Side-chain replacements in a nanobody modelled against RecO

The target was the DNA repair protein RecO from Bacillota, possibly a single domain of it, with this sequence: MQTADVKVKAVVTRAVPYNESDMIVTLVGVDRGVLTATAKGCLKPRAKLRYAAEPMNFGDYVLSGRNGRYVITECSQIESFSKITTDIEKYYAASLVLETLQKGSREANPDLFILALKTLDTLAYGEEEADDTVRDFLLGFLDISGNGLDFAHCNVCKCDIDSNAYFKDADGIVCEHCRGLDGILIDNVTRAYLAKQSNTTHPLKIKSNILLADFVYMTTGVRISTHYFTEQL

The starting binder was a nanobody, numbered sequentially along its chain rather than by an antibody scheme: EVQLVESGGGLVQAGGSLRLFCAASGFTEEDAFSAWLRQAPGKRREWVALIGMMGTAFYADSVKDRFTISRDNAKNTVSLQMNSLKPEDTAIYFCARYDDAGSLLWGQGTQVTVSS

Predicted structure:
């Protein structure tokens, strides 16, 4: 029986110990979606593959095997994003990105992959606060999934919204006058923050991003459950 | 207003070279993560090259070693040098970056046609 090499440009989204020297690695490939592979011996000192199992590692991977039973044979690192690990808030934000990338890439999803790379690049090297980067990522994910939301304008009457807004399943974001009988309330502080029209406090940014994650779940089925949402600040 | 405008496309024979340019205006960051993508007739849009904030370049395997993405922050432009062009490189080429709302903003595209 002949195994074929799989070459994939991928990000590590998760890695867990398998035994004293190995890791089971979850990769998301830009053209292949989610793959699981073993990094044999990667925990040994001076291991050739030691960086290949690090979450956030982006590189060219060569896998050996078939039908989802892969071993990593080569990794050529392109970007580690390791600077993120020196800032706890950025680390939690990156964990959200990796979870979303993994859960959103059951099949190949190049648009989400590129958004994830952009977001990790911003977390590592940009000056934006982690919360604002998470907001932008979740808005971007909604957009690439065909569920984009505009918090500045009513989707019904097209007016500028400068007060509370409402989410309605069939209509998206609507103003108070167009809400009708119901809708999920989005208070004006949250609306303005999500519209990028104002800044706010860290707790309110977290609340706003929880709301975005709820919209992600309702529209895509992707449930995000990282420590980012559960940390006290 | 944010805008991206591509230029530099045209007709070229196989083995030739072209340089594409993307002019950005209205963006607050000049060194933002940027991309070149392409769409051939009858095919899905595919990524070609990416450039990160620190200048790290990422290439699709089909163009690696033939194409070079670069950025000129003084001119607020991103360019794509395309060498050793092949007929399969024929496509409309788009530059892209994420806007403030997290949506991928595109230019109108520039046609590249490589004749055999």
């Amino acid at each position: 029986m002949q195994t074929a090499d799989v070459k994939v440009k991928a990000v590590v989204t998760r890695a867990v110990p398998y035994n004293e020297s190995d890791m089971i690695v979850t990769l998301v490939g830009v053209d292949r979606g989610v793959l699981t592979a073993t990094a044999k011996g990667c925990l040994k000192p001076r291991a050739k593959l030691r960086y290949a199992a690090e979450p956030m590692n982006f590189g060219d991977y060569v896998l050996s095997g078939r039908n989802g039973r892969y071993v990593i044979t080569e990794c050529s690192q392109i970007e580690s994003f390791s600077k993120i690990t020196t800032d706890i808030e950025k680390y939690y934000a990156a964990s959200l990105v990796l979870e979303t990338l993994q859960k959103g890439s059951r099949e190949a999803n190049p648009d989400l992959f590129i958004l994830a790379l952009k977001t990790l690049d911003t977390l590592a090297y940009g000056e934006e606060e982690a919360d604002d980067t998470v907001r932008d990522f979740l808005l971007g994910f909604l957009d690439i999934s065909g569920n984009g939301l505009d918090f500045a304008h009513c989707n019904v009457c097209k007016c500028d919204i400068d007060s509370n807004a409402y989410f309605k399943d069939a209509d998206g974001i609507v103003c108070e006058h167009c809400r009708g009988l119901d809708g999920i309330l989005i208070d004006n502080v949250t609306r303005a923050y999500l519209a990028k029209q104002s800044n706010t406090t860290h707790p309110l940014k977290i609340k706003s991003n929880i709301l975005l994650a709820d919209f992600v779940y309702m529209t895509t089925g992707v449930r995000i459950s990282t420590h980012y949402f559960t940390e006290q600040l | 207003e944010v805008q991206l405008v591509e230029s530099g496309g045209g007709l070229v024979q196989a083995g030739g070279s072209l340089r594409l340019f993307c002019a950005a205006s209205g963006f607050t960051e000049e060194d933002a993560f940027s991309a070149w993508l392409r769409q051939a007739p009858g095919k899905r849009r595919e990524w070609v090259a990416l450039i990160g904030m620190m200048g790290t370049a990422f290439y699709a395997d089909s163009v690696k070693d033939r194409f070079t993405i670069s950025r000129d922050n003084a001119k607020n432009t991103v360019s794509l040098q395309m060498n050793s062009l092949k007929p399969e490189d024929t496509a409309i080429y788009f530059c892209a970056r994420y806007d403030d709302a997290g949506s991928l903003l595109w230019g109108q595209g520039t046609q590249v046609t490589v004749s055999s």

Nothing here was measured experimentally; every structure and every effect on binding is a computational prediction.

The first design changed binder Phe58 to Glu in CDR2 and Ser103 to Tyr in CDR3. The phenylalanine had rested against the target's own Phe58, Ile78 and Leu117, and the serine had formed a hydrogen bond with target Asp143. With both replacements present, the binder's hold was predicted to loosen greatly, so the starting sequence remained the reference, the best design so far. The variant could not be placed reliably on the target. Putting a charge against a hydrophobic patch is often costly, and a tyrosine may not fit where a serine did, but either replacement could have been responsible.

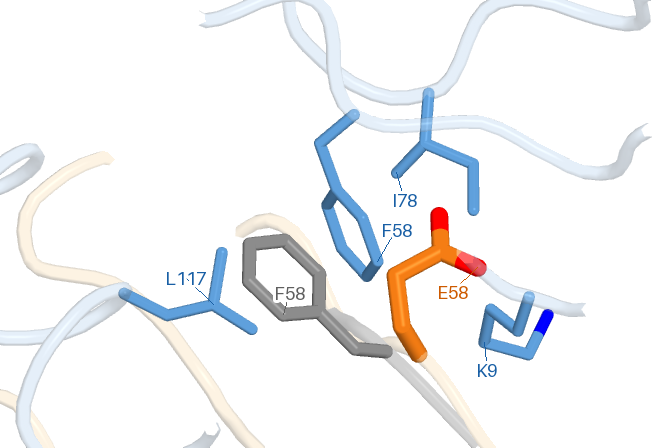
Binder Phe58 to Glu beside target Lys9, Phe58, Ile78 and Leu117, with the old side chain in gray, the new one in orange and target residues in blue. Throughout, dashed lines are the polar contacts of just the one model drawn; the discussion ignores those that don't recur across predictions.

The next design changed Gly102 to Ser in CDR3, where the glycine had only grazed target Leu115, Asp136, Gly140 and Lys196. This variant reduced predicted binding relative to the reference and was dropped. The serine formed a hydrogen bond with target Lys118 and lay against Asp136, while binder Asp100 came close to target Glu128. Repulsion between these acids, or the loss of glycine's backbone freedom, may have outweighed the new hydrogen bond.

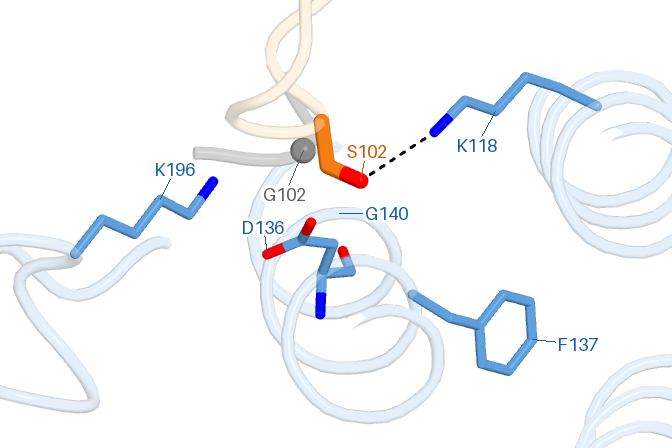
Binder Gly102 to Ser near target Lys118, Asp136, Phe137, Gly140 and Lys196.

Another CDR3 design changed Tyr98 to Phe. The tyrosine had lain against target Ile114, Leu115 and Lys118 and formed a hydrogen bond with the backbone of Leu115. The replacement sharply weakened predicted binding and was not kept. No dependable arrangement of the complex emerged. Phenylalanine differs only in lacking the hydroxyl, which suggests that a polar group mattered at this position and that a bare ring was a poor substitute.

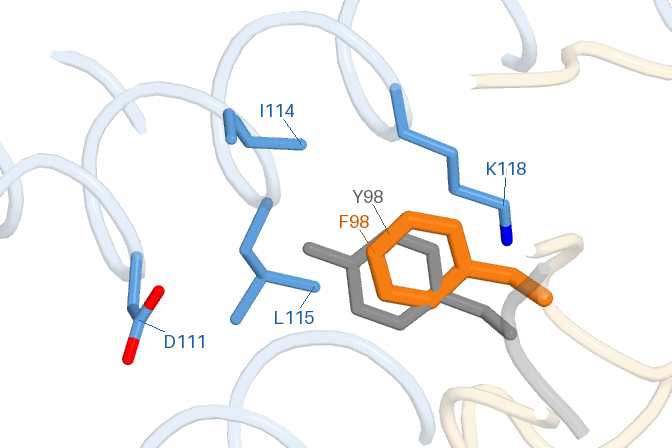
Binder Tyr98 to Phe near target Asp111, Ile114, Leu115 and Lys118.

Two CDR2 replacements came next, Leu50 to Val and Phe58 to Ser. The leucine had touched target Ile114, and the phenylalanine had covered target Phe58, Ile78 and Leu117. Given this pair, the variant was expected to surpass the reference in binding, and it became the new reference. Val50 made no consistent contact, while Ser58 still met target Phe58 and Ile78 but not Leu117. Binder Phe33 and Leu37 now packed against target Ile114. Smaller side chains may have let the nanobody settle differently on that helix, although neither replacement could be credited alone.

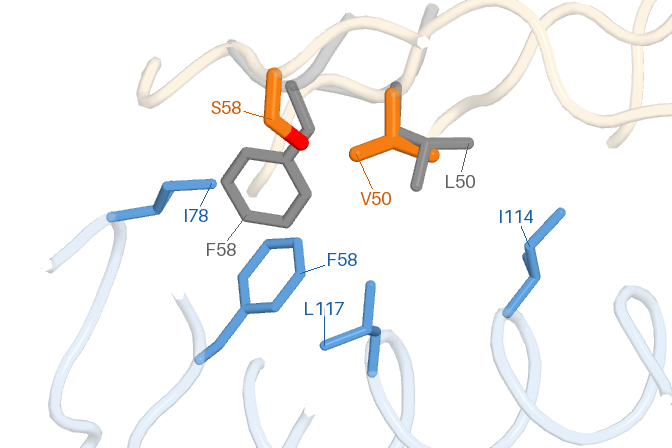
Binder Phe58 to Ser and Leu50 to Val near target Phe58, Ile78, Ile114 and Leu117.

The following design combined Gly52 to Phe in CDR2 with Ala101 to Glu in CDR3. The glycine had scarcely reached target Asp121, and the alanine had used its backbone to form a hydrogen bond with target Lys196. Against the reference, predicted binding came out stronger, and both replacements were carried forward. Phe52 nestled among target Phe58, Phe81, Leu117 and Asp121, Glu101 kept the backbone bond, and binder Trp106 gained contact with target Asp111. A ring filling a largely hydrophobic space is an appealing explanation, but its effect was not separated from that of the glutamate.

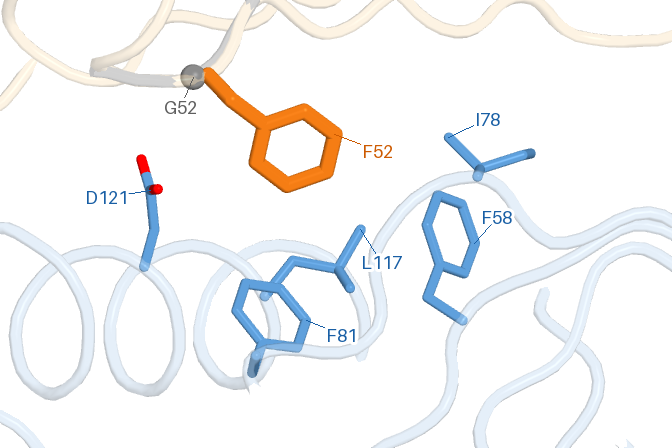
Binder Gly52 to Phe among target Phe58, Ile78, Phe81, Leu117 and Asp121.

Next, Phe33 to Trp in CDR1 was paired with Phe52 to Trp. Both original rings had contacted target Leu117 and Asp121, with Phe33 also reaching Ile114 and Lys118, and Phe52 reaching target Phe58 and Phe81. With both tryptophans present, the modelled hold loosened considerably, and the reference stood. The model gave no trustworthy placement for the binder. Larger rings on the same stretch of helix may have overcrowded it, though one alone might have done the damage.

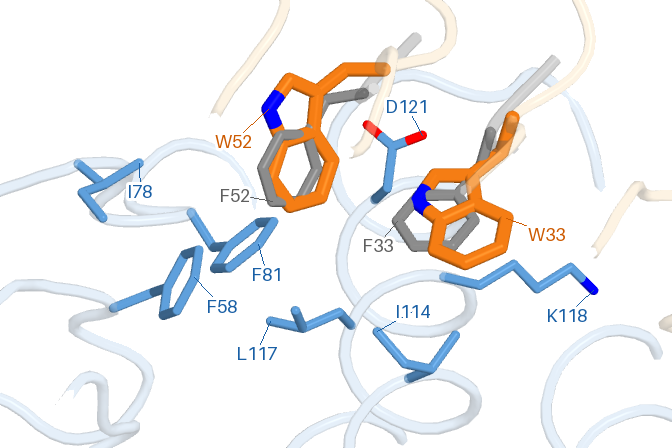
Binder Phe52 to Trp and Phe33 to Trp near target Phe58, Ile78, Phe81, Ile114, Leu117, Lys118 and Asp121.

A single CDR2 replacement followed, Met54 to Arg, at a residue that had leaned on target Tyr125. The variant improved predicted binding and took over as the reference. Arginine kept that packing, added a hydrogen bond to Tyr125 and formed a salt bridge with target Glu79. Its hydrocarbon stem probably did the work of the methionine, while its charged tip reached polar partners that methionine could not use.

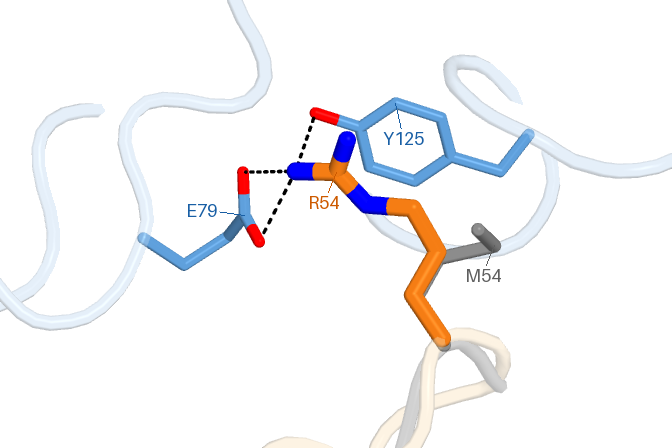
Binder Met54 to Arg beside target Glu79 and Tyr125.

In CDR1, Phe33 to Met altered a residue that had packed against target Ile114, Leu117, Lys118 and Asp121. This replacement was computed to weaken binding substantially and was discarded. Methionine still reached Ile114, Leu117 and Lys118 but lost Asp121. That loss may have mattered, as may the cost of ordering a flexible side chain, but the modest change in contacts did not fully explain so large a drop.

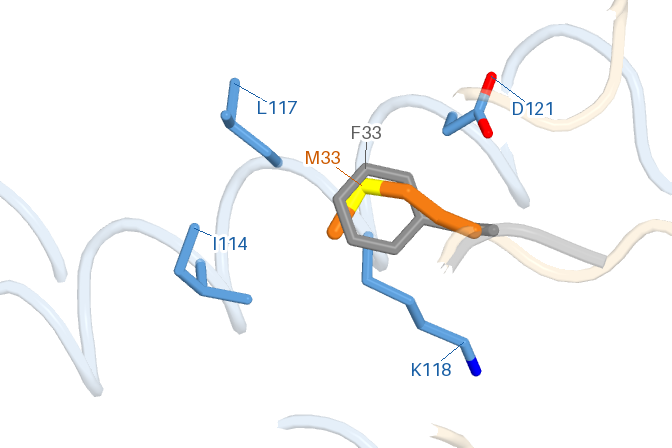
Binder Phe33 to Met near target Ile114, Leu117, Lys118 and Asp121.

Binder Arg54 to Phe then changed the residue that had paired with target Glu79 and both packed against and bonded to Tyr125. Given this replacement, the variant was expected to fall short of the reference, so arginine stayed. The ring still lay on Tyr125, and binder Leu37 picked up target Pro110, but the salt bridge and hydrogen bond were gone. Since both methionine and phenylalanine offered only packing here, arginine's advantage probably lay in its polar interactions.

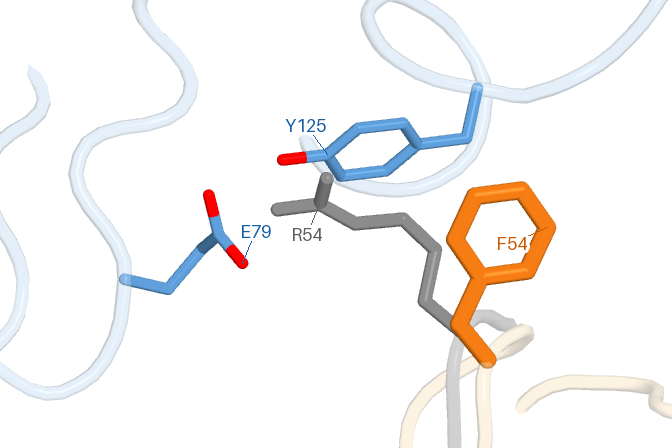
Binder Arg54 to Phe beside target Glu79 and Tyr125.

The next design changed Tyr98 to Asp. In the current reference, this CDR3 tyrosine only brushed target Lys118, having lost the contacts it made in the starting complex. Predicted binding was stronger than that of the reference, and the aspartate was kept. It packed against Lys118 and formed a salt bridge with it. The backbone of binder Gly102 also bonded to that lysine, while binder Leu104 gained target Ile114 and binder Leu37 gained target Pro110. A short acid apparently suited the lysine better than an underused ring. This fitted the earlier hint that the position favored a polar group, although phenylalanine had been tried in a different background.

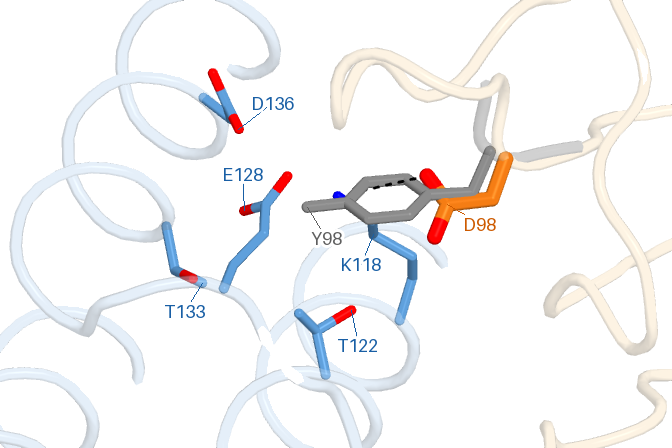
Binder Tyr98 to Asp near target Lys118, Thr122, Glu128, Thr133 and Asp136.

Tyr59 to Asp in CDR2 was then combined with Ser103 to Gln in CDR3. The tyrosine had made only glancing contact with target Lys9, and the serine by now formed a hydrogen bond with target Lys196. With both replacements present, the predicted hold stayed about the same, and neither was adopted. Asp59 bonded to Lys9 through its backbone, and binder Asp61 formed a salt bridge with the same lysine. Gln103 lost the hydrogen bond and merely skimmed target Lys118, Asp143 and Lys196. The gains and the loss may have cancelled, or each may have been small.

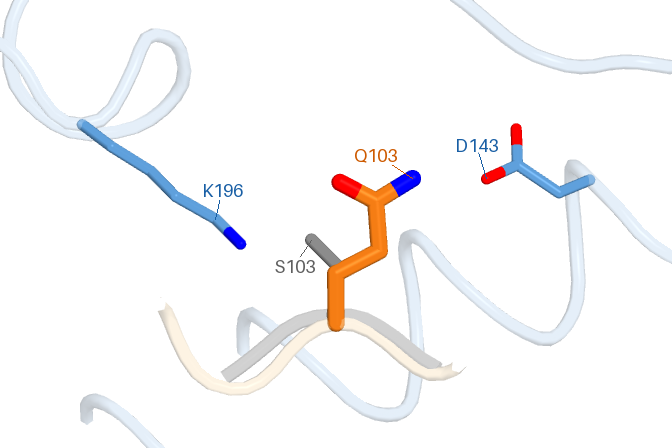
Binder Ser103 to Gln near target Asp143 and Lys196.

Val50 to Ala shortened a CDR2 side chain that had been only just in touch with target Ile114. The variant did essentially nothing to predicted binding, and valine was retained. Alanine had no lasting contact with the target, and binder Leu37 lost its packing on Ile114. Position 50 seemed to contribute little directly once its side chain was small.

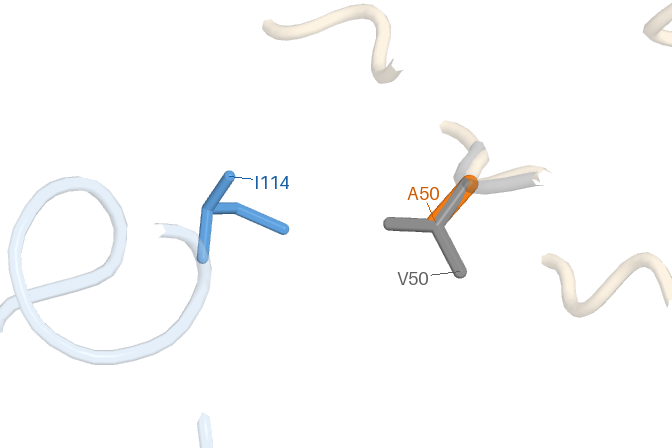
Binder Val50 to Ala near target Ile114.

Phe33 to Thr replaced the CDR1 ring that lay across target Ile114, Leu117, Lys118 and Asp121. This left predicted binding roughly as it was, and the reference did not change. Threonine packed against Lys118 and formed a hydrogen bond with Asp121. Binder Asp61 gained a salt bridge with target Lys9, while binder Leu37 lost target Ile114. The polar interactions may have made up for the missing hydrophobic surface. Phenylalanine and threonine both engaged Asp121, whereas methionine had not, which suggested that this contact counted for more than bulk alone.

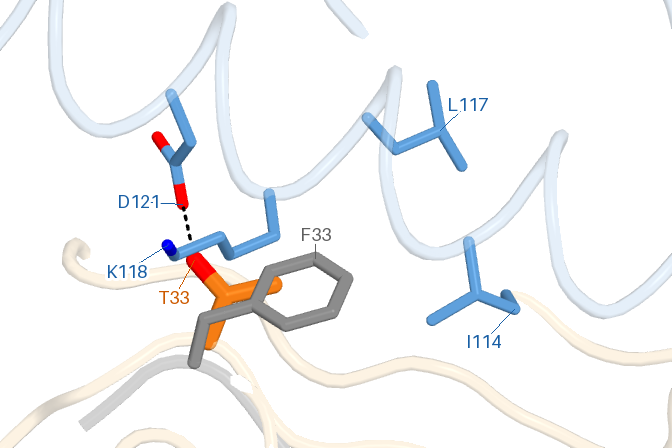
Binder Phe33 to Thr near target Ile114, Leu117, Lys118 and Asp121.

Also in CDR1, Ala35 to Tyr changed a residue that had sat against target Ile114. Given the tyrosine, the variant was expected to fall far short of the reference, and it was set aside. Tyr35 still touched Ile114, but binder Leu37 lost target Pro110 and Ile114, and binder Arg45 lost its packing on target Asp111. The large ring probably acted as a wedge, holding the nanobody framework away from the helix.

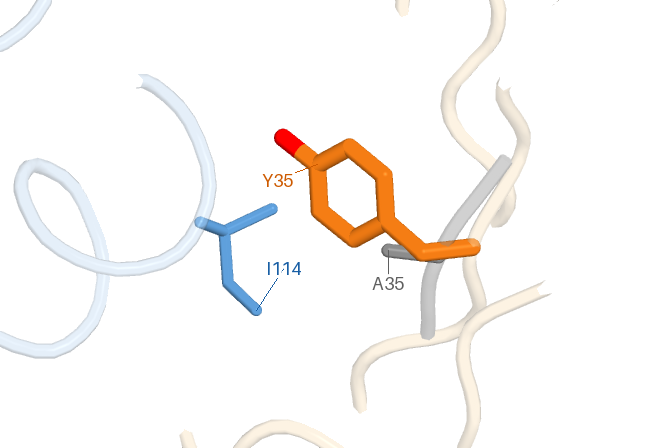
Binder Ala35 to Tyr against target Ile114.

In CDR2, Ser58 to Leu altered a residue that had contacted target Phe58 and Ile78. Predicted binding was about equivalent to that of the reference, so serine remained. Leucine touched the same partners. Binder Phe52 lost contact with target Phe81, while binder Asp61 was no longer close to the like-charged target Asp60. These changes may have offset each other, and extra hydrophobic bulk at position 58 brought no evident benefit.

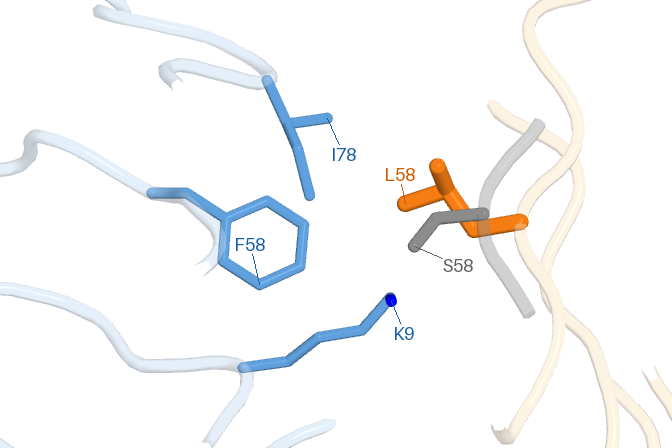
Binder Ser58 to Leu near target Lys9, Phe58 and Ile78.

The best design overall carried Leu50 to Val, Gly52 to Phe, Met54 to Arg, Phe58 to Ser, Tyr98 to Asp and Ala101 to Glu. It was predicted to bind far better than the starting nanobody, with a confidently modelled interface, and had this sequence: EVQLVESGGGLVQAGGSLRLFCAASGFTEEDAFSAWLRQAPGKRREWVAVIFMRGTASYADSVKDRFTISRDNAKNTVSLQMNSLKPEDTAIYFCARDDDEGSLLWGQGTQVTVSS

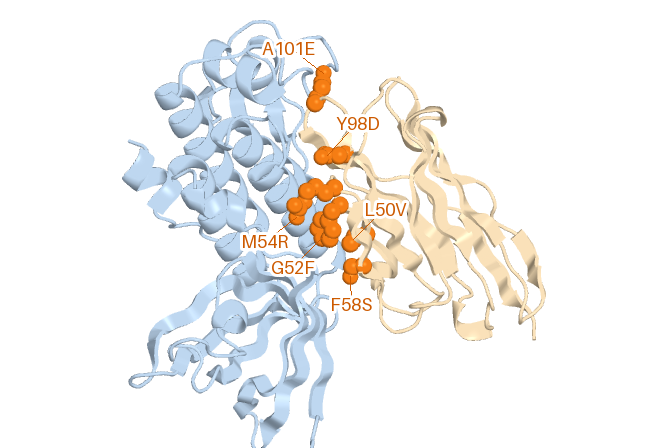
The whole final complex, with the target in pale blue, the binder in pale orange and the side chains that differ from the start as orange spheres.

The predictions favored a binder that fitted closely along the target's helical surface from Pro110 to Tyr125. Binder Phe33, Ala35, Leu37 and Leu104 gathered around target Ile114, and framework Arg45 paired with target Asp111. Position 33 did best with a side chain that engaged target Asp121, either phenylalanine or threonine. Phe52 covered the patch formed by target Phe58, Phe81 and Leu117, although it was only ever introduced together with Glu101. Small residues sufficed at binder position 50, and serine or leucine served at 58.

The clearest predicted gains from single replacements came from matching charges: arginine at binder position 54 for target Glu79 and neighboring Tyr125, and aspartate at 98 for target Lys118. The predictions also favored keeping alanine at binder position 35 and glycine at 102. They argued against tyrosine at 35, methionine at 33, serine at 102 and phenylalanine at 54 or 98, and against two combinations whose parts were not tested separately: tryptophans at both 33 and 52, and glutamate at 58 with tyrosine at 103.